User: What is the target, and where does the minibinder sit on it?

Target sequence: MDLVYATSYKTEKGLLVACCDEECMGRTFREGRLKLAPESKFYGSAVVGLTEAVVLMVGADMLNLVGKRVVDAAITNGLVHPDAVITIAGVPHVQVMKL

Starting binder sequence: DSLEKRLFRELAAVIYRVVKENPEEYDLEKIFELVEEAIKELGRKELLEFHKDMSVEKFSTIVKMAKNAPYEEFKRMIDFLIKILL

Predicted structure:
Amino acid sequence: MDLVYATSYKTEKGLLVACCDEECMGRTFREGRLKLAPESKFYGSAVVGLTEAVVLMVGADMLNLVGKRVVDAAITNGLVHPDAVITIAGVPHVQVMKL
Amino acid sequence: DSLEKRLFRELAAVIYRVVKENPEEYDLEKIFELVEEAIKELGRKELLEFHKDMSVEKFSTIVKMAKNAPYEEFKRMIDFLIKILL
């Protein structure tokens, strides 16, 4: 089962889609000055299949992604360049405005 | 506004200033350091601790909004984030 959290927000700059791997939710990852601590208030409380999450990402103007599965899927589908990804304690995160 | 909401707004204002003063800087860790230094210059100890505790996925969202909006629009987007996060 390839479940991830996904939610969308209508903003003045367009659609923001926030996705987080199920296994990352509610955990804290620390490295150096930076901490990654995804919570349901932002990434949502409902899970969807990774394929459905990618459909949401395609329609988005902004992406905020946490976790290897959502980030790799975004890269594979040409939505995110690998160079935009940061890694905190082995967990990738990316924030982008799509071209 | 609660203390946490006031600190979030104050931090957002510092982030906006730092981002607009450094438009060619895209490294989130560097921007985080620049914001930290700006807060230290203000002498705001409580704000500094609030900044240090901020998670990068929230910080990156605020930075992206700051890079892509004039200040009045940015303030409305911060109000939106406060409603979601706080």
């Amino acid at each position: 089962m390839d479940l991830v959290y996904a939610t969308s927000y209508k903003t003045e700059k367009g659609l923001l889609v926030a996705c987080c791997d199920e296994e990352c939710m509610g955990r804290t990852f620390r490295e150096g000055r930076l901490k990654l601590a995804p919570e349901s208030k932002f990434y949502g409380s409902a899970v969807v299949g990774l394929t459905e999450a990618v459909v949401l990402m395609v329609g988005a103007d902004m992406l905020n992604l946490v976790g290897k599965r959502v980030v790799d899927a975004a890269i594979t589908n040409g939505l995110v360049h690998p160079d935009a990804v940061i890694t905190i304690a082995g967990v990738p995160h990316v924030q982008v405005m799509k071209l | 506004d609660s203390l946490e909401k006031r600190l979030f707004r104050e931090l957002a204002a510092v982030i906006y200033r730092v981002v607009k003063e450094n438009p060619e800087e895209y490294d989130l860790e560097k921007i985080f350091e620049l914001v930290e230094e700006a807060i230290k210059e203000l002498g705001r100890k409580e704000l500094l601790e609030f900044h240090k505790d901020m998670s990068v996925e929230k910080f990156s969202t605020i930075v992206k909004m700051a890079k892509n909006a004039p200040y009045e629009e940015f303030k409305r987007m911060i109000d939106f984030l406060i409603k979601i996060l706080l």

Model: The target is an archaeal DUF424 domain-containing protein. The site spans several strands, neighbouring loops and a short helix, mixing nonpolar patches with charged side chains, and the helical, 86-residue binder lies across it. All structures and binding outcomes here are computed, not measured.

User: Does p.Leu86Gln in the binder reduce its hold on the target?

Model: Yes, the predicted hold is greatly reduced. Leu86, at the binder's end, has no stable target contact, yet with glutamine the complex cannot be modelled reliably. The contacts do not explain this.

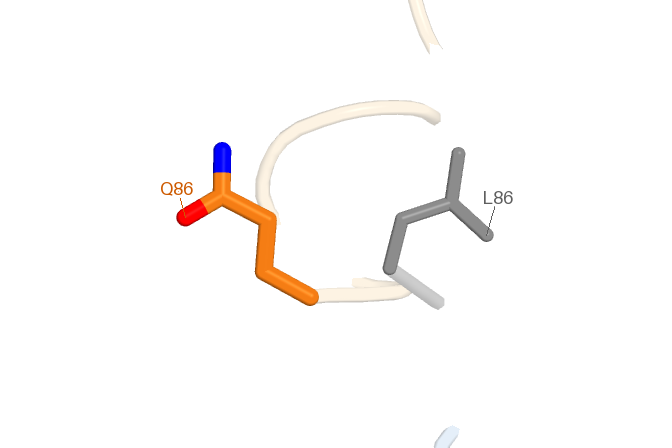
Binder substitution p.Leu86Gln, old side chain gray and new orange, with no target residue (blue in other close-ups) near enough to draw. Each close-up shows one of several predicted models, with close polar atoms joined by dashes; the text goes by what most predictions agree on, which may be fewer bonds.

User: How would p.Leu85Asp change the interaction?

Model: It would weaken it severely, by prediction. Leu85, on binder helix 5, rests against target Phe42, whereas aspartate leaves the binder without a convincing placement. A charge probably suits that aromatic surface poorly.

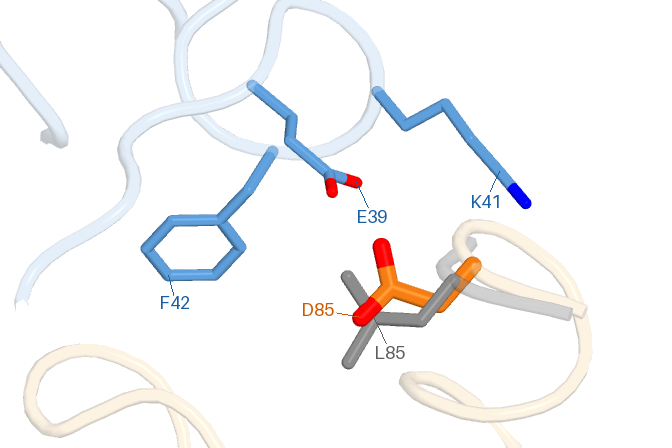
p.Leu85Asp beside target Glu39, Lys41 and Phe42.

User: Would p.Leu85Met strengthen the grip?

Model: Yes, it strengthens predicted binding and gives the best design so far, which the next substitution builds on. Methionine meets target Phe42 just as leucine does, but its flexible nonpolar chain may fit the ring better.

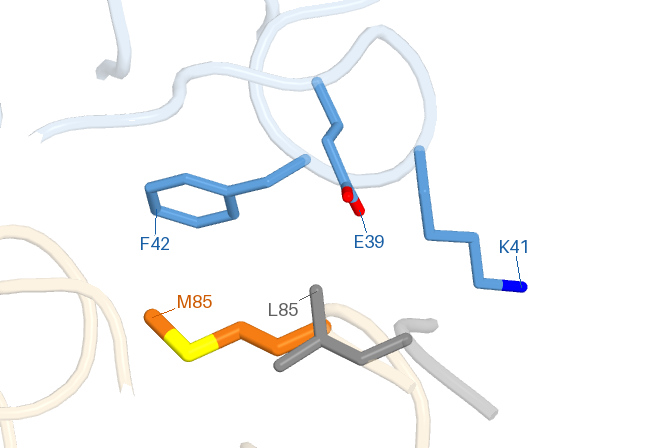
p.Leu85Met beside target Glu39, Lys41 and Phe42.

User: Does p.Glu57Ile loosen the hold?

Model: No, the modelled hold becomes firmer, and the substitution is kept. On binder helix 4, glutamate touches target Leu36, Ala37 and Tyr43, with hydrogen bonds to Ala37 and Asn64. Isoleucine nestles among target Leu36, Pro38, Phe42, Tyr43 and Val66, its backbone bonding to Gln95. This largely nonpolar pocket presumably prefers hydrocarbon to charge. Nearby, binder Ser55 trades contact with target Lys35 for a hydrogen bond to the Ala37 backbone, and binder Ser60 bonds to target Gln95.

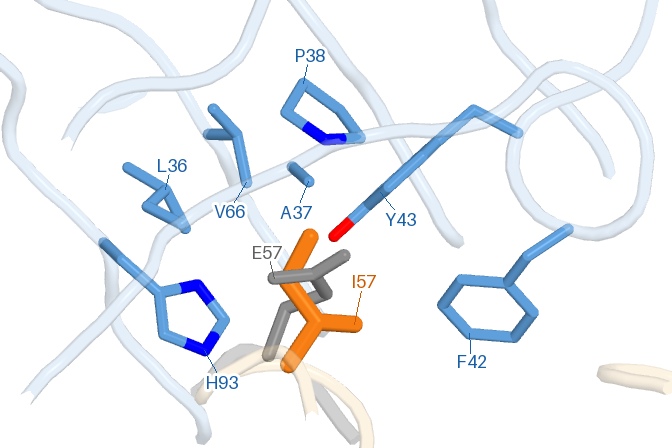
p.Glu57Ile among target Leu36, Pro38, Phe42, Tyr43 and Val66.

User: What would p.Val56Met do to the interaction?

Model: It is predicted to change little, so valine stays. Both residues form a backbone hydrogen bond with target Lys35 and touch Leu34 and Ile86. Methionine exchanges packing against target Lys35 and Leu36 for Ile88, apparently an even trade.

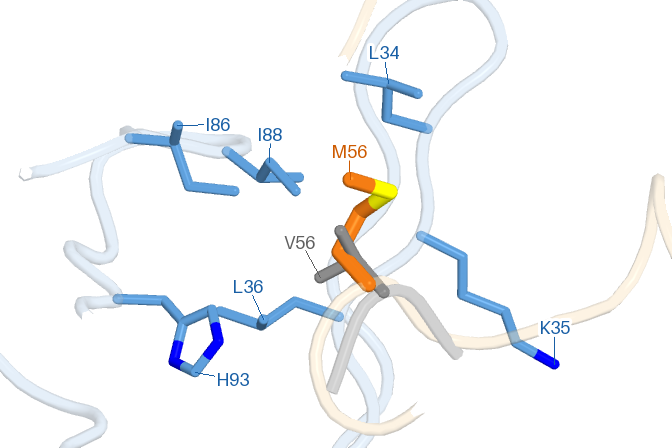
p.Val56Met near target Leu34, Lys35, Leu36, Ile86 and Ile88.

User: Would p.Val56Tyr tighten the grip?

Model: No, the computed grip is far weaker. Tyrosine gains and loses the same target partners as methionine, so contacts alone cannot account for it. Its large, rigid ring may be harder to accommodate.

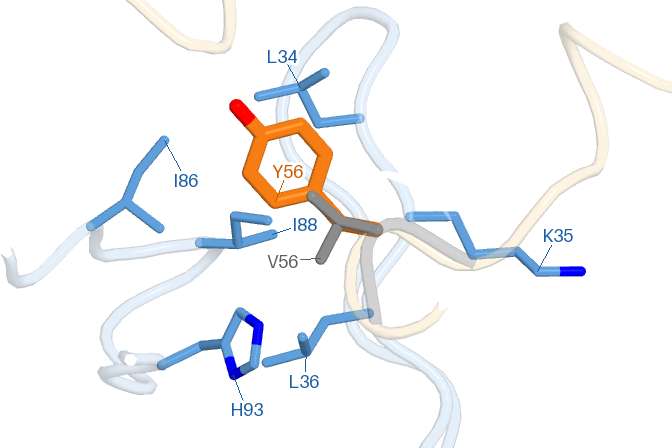
p.Val56Tyr near target Leu34, Lys35, Leu36, Ile86 and Ile88.

User: Does p.Ser55Asp reduce the hold?

Model: No, the predicted hold is essentially unaffected, and serine stays. This binder loop position gives up its hydrogen bond to the target's Ala37 backbone and leans on Lys35 instead, which may compensate.

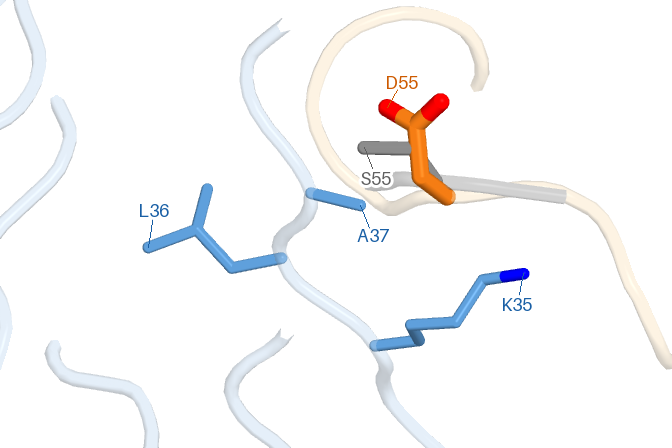
p.Ser55Asp alongside target Lys35, Leu36 and Ala37.

User: How would p.Phe32Lys affect the interaction?

Model: It is expected to weaken it sharply. Phe32, on binder helix 2, lies against target Arg33 and Leu34, while lysine yields no dependable complex. Replacing a nonpolar face with a positive charge beside arginine is a plausible cause.

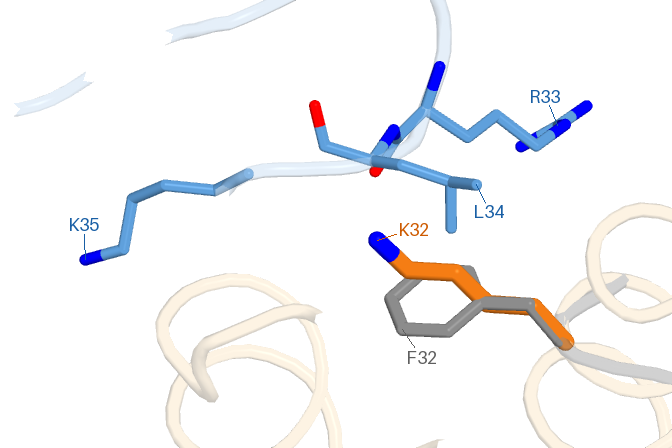
p.Phe32Lys, overlaid on the earlier design's pose, with target Arg33, Leu34 and Lys35.

User: Would p.Glu36Val strengthen the grip?

Model: No, it greatly weakens the modelled grip. Binder Glu36 forms a salt bridge with target Arg33, whereas the short, uncharged valine finds no lasting partner. That charge pair appears important.

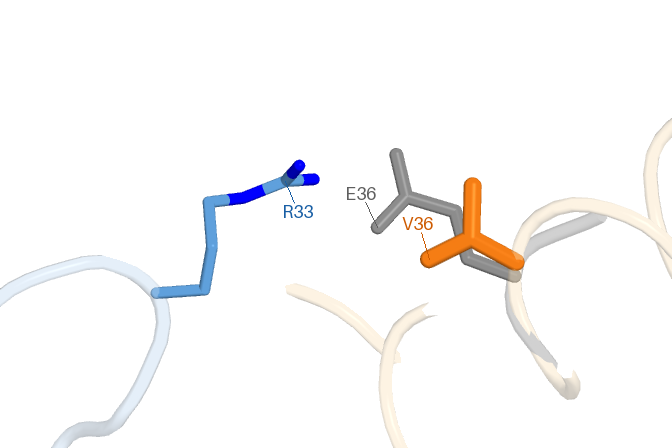
p.Glu36Val opposite target Arg33.

User: Does p.Phe80Leu lessen the hold?

Model: No, the computed hold is about the same, and phenylalanine stays. Either side chain on binder helix 5 touches target Thr11, suggesting that this contact needs no aromatic ring.

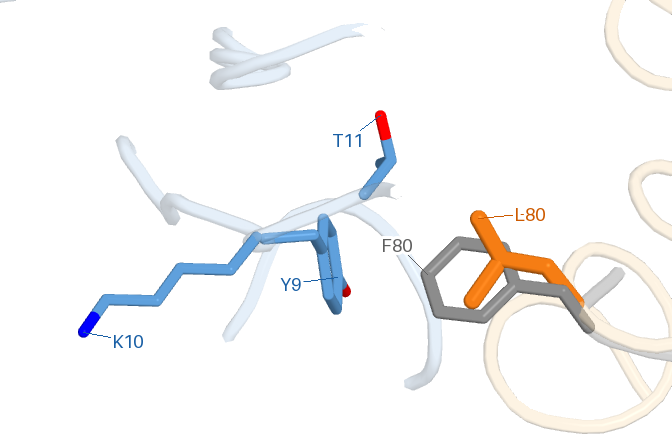
p.Phe80Leu beside target Tyr9, Lys10 and Thr11.

User: How would p.Met85Phe change the interaction?

Model: By prediction, it likely wouldn't, so methionine remains. Both rest against target Phe42, and pairing two rings brings no evident advantage.

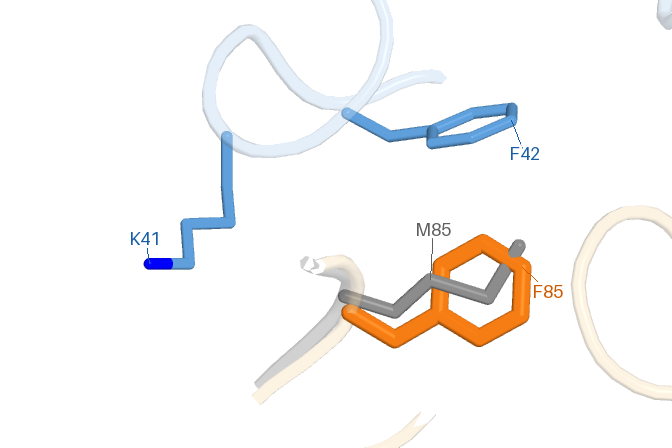
p.Met85Phe next to target Lys41 and Phe42.

User: Would p.Lys64Thr firm up the grip?

Model: Yes, predicted binding strengthens, making this the best design so far. Lysine on binder helix 4 touches target Gln95, while threonine also meets Met97. A compact, uncharged side chain may sit better against that strand.

Shifts elsewhere could contribute. Binder Leu28 reaches target Ile86, binder Asp53 forms a salt bridge with target Arg30, and the binder's Asn68 backbone bonds to target Lys13. In exchange, binder Val56 leaves target Leu34 and Ile86, and binder Ser60 loses its bond to target Gln95.

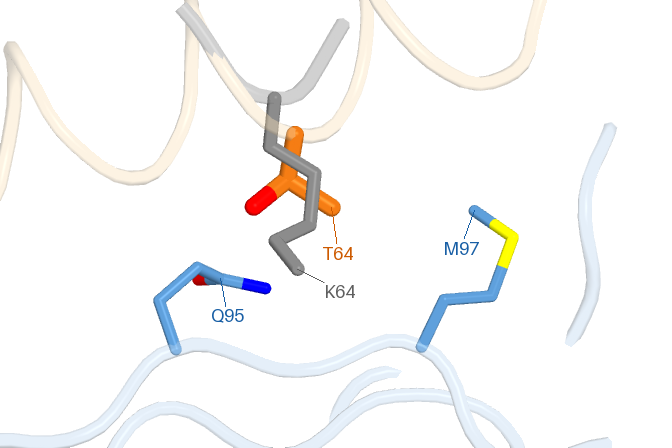
p.Lys64Thr facing target Gln95 and Met97.

User: Does p.Phe80Asn reduce the hold?

Model: Yes, the predicted hold drops steeply. In the best design so far, Phe80 covers target Tyr9 and Thr11, but asparagine only grazes Glu12. Since leucine is tolerated, the likely problem is lost nonpolar surface.

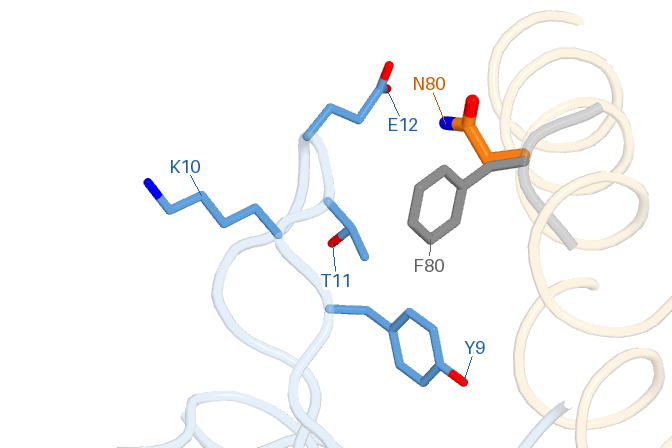
p.Phe80Asn near target Tyr9, Thr11 and Glu12.

User: How would p.Glu33Asp alter the interaction?

Model: Hardly at all in the prediction, so glutamate stays. The shorter aspartate stops packing against target Arg33 but keeps the salt bridge, suggesting that the extra length matters little.

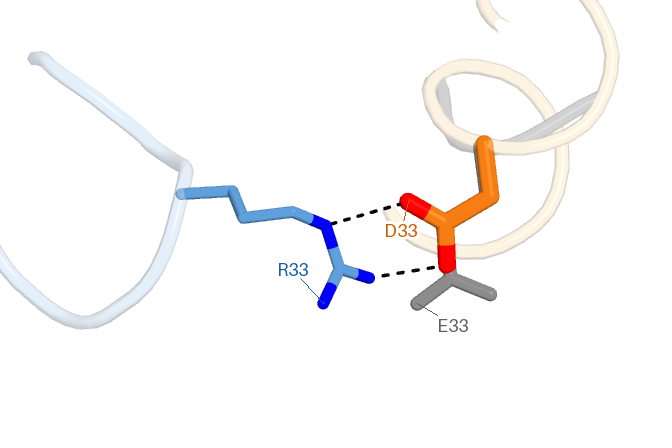
Binder p.Glu33Asp opposite target Arg33.

User: Would p.Leu28Ile strengthen the grip?

Model: No, modelled binding stays roughly where it was, and leucine is retained. These equally sized nonpolar residues both reach target Ile86 from binder helix 2.

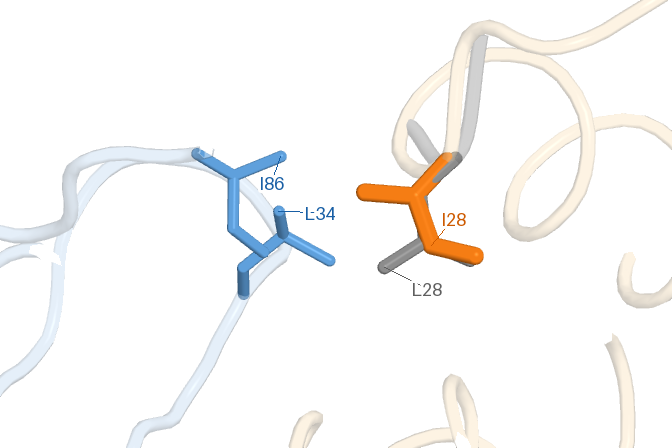
p.Leu28Ile near target Leu34 and Ile86.

User: Does p.Met65Phe weaken the hold?

Model: No, the expected hold is much the same, so methionine stays. It touches target Met97 from binder helix 4, and phenylalanine adds target Met62 without clear benefit.

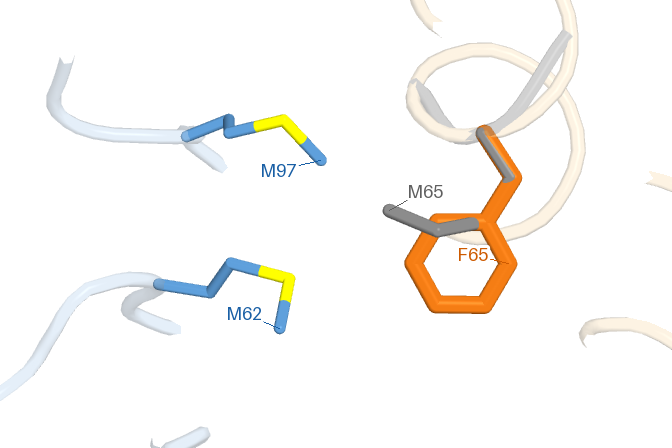
p.Met65Phe beside target Met62 and Met97.

User: How would p.Ser55Trp change the interaction?

Model: It would weaken predicted binding drastically. Serine bonds to the target's Ala37 backbone, while tryptophan leaves the binder's position uncertain. Aspartate loses that bond harmlessly, so bulk in this loop is the likelier trouble.

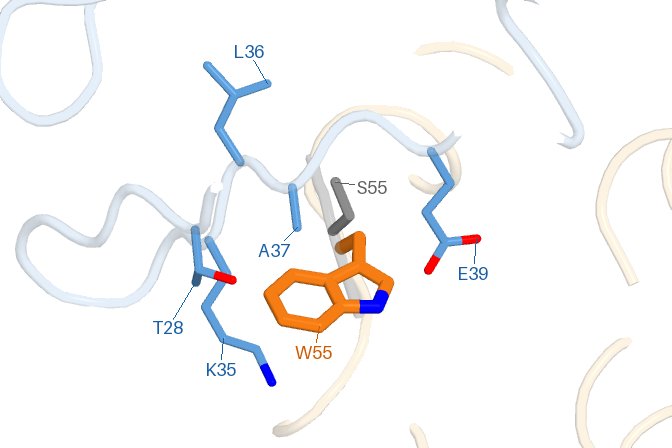
p.Ser55Trp among target Thr28, Lys35, Ala37 and Glu39.

User: Would p.Phe80Trp improve the grip?

Model: No, it weakens the computed grip. Tryptophan keeps phenylalanine's contacts with target Tyr9 and Thr11 and adds Leu16. However, binder Met77 shifts from target Thr11 to Lys13, and binder Thr61 stops packing against target Gln95. The larger ring may disturb the surrounding fit.

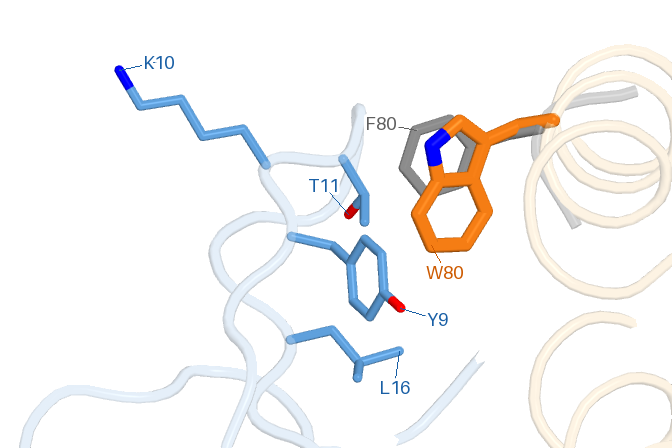
p.Phe80Trp beside target Tyr9, Thr11 and Leu16.

User: Which design ranks highest overall?

Model: The one carrying p.Glu57Ile+p.Lys64Thr+p.Leu85Met. Its predicted binding is far better than the starting design's, and its interface is modelled with confidence.

Its sequence: DSLEKRLFRELAAVIYRVVKENPEEYDLEKIFELVEEAIKELGRKELLEFHKDMSVIKFSTIVTMAKNAPYEEFKRMIDFLIKIML

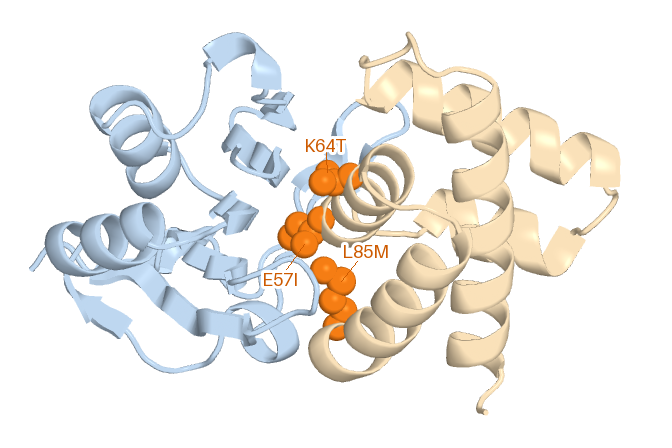
The whole final complex, target pale blue and binder pale orange, with side chains that differ from the start as orange spheres.

User: What does this target want from a binder?

Model: The predictions favor a nonpolar centre on binder helix 4: isoleucine at 57 in the pocket around target Leu36, Phe42 and Tyr43, valine or methionine at 56 pairing backbones with target Lys35, and compact threonine at 64 over target Gln95 and Met97. Binder Ser60 and Thr61 add hydrogen bonds, though neither is varied here.

On one flank, they favor binder Phe32 against target Arg33 and Leu34, with acidic residues at binder 33 and 36 pairing with that arginine. On the other, they favor methionine or phenylalanine at binder 85 against target Phe42, and phenylalanine or leucine at binder 80 against target Thr11.

Within the binder, they disfavor charged or polar replacements at nonpolar positions (Lys32, Asn80, Asp85, Gln86), oversized rings (Trp55, Tyr56, Trp80) and loss of the Glu36 salt bridge.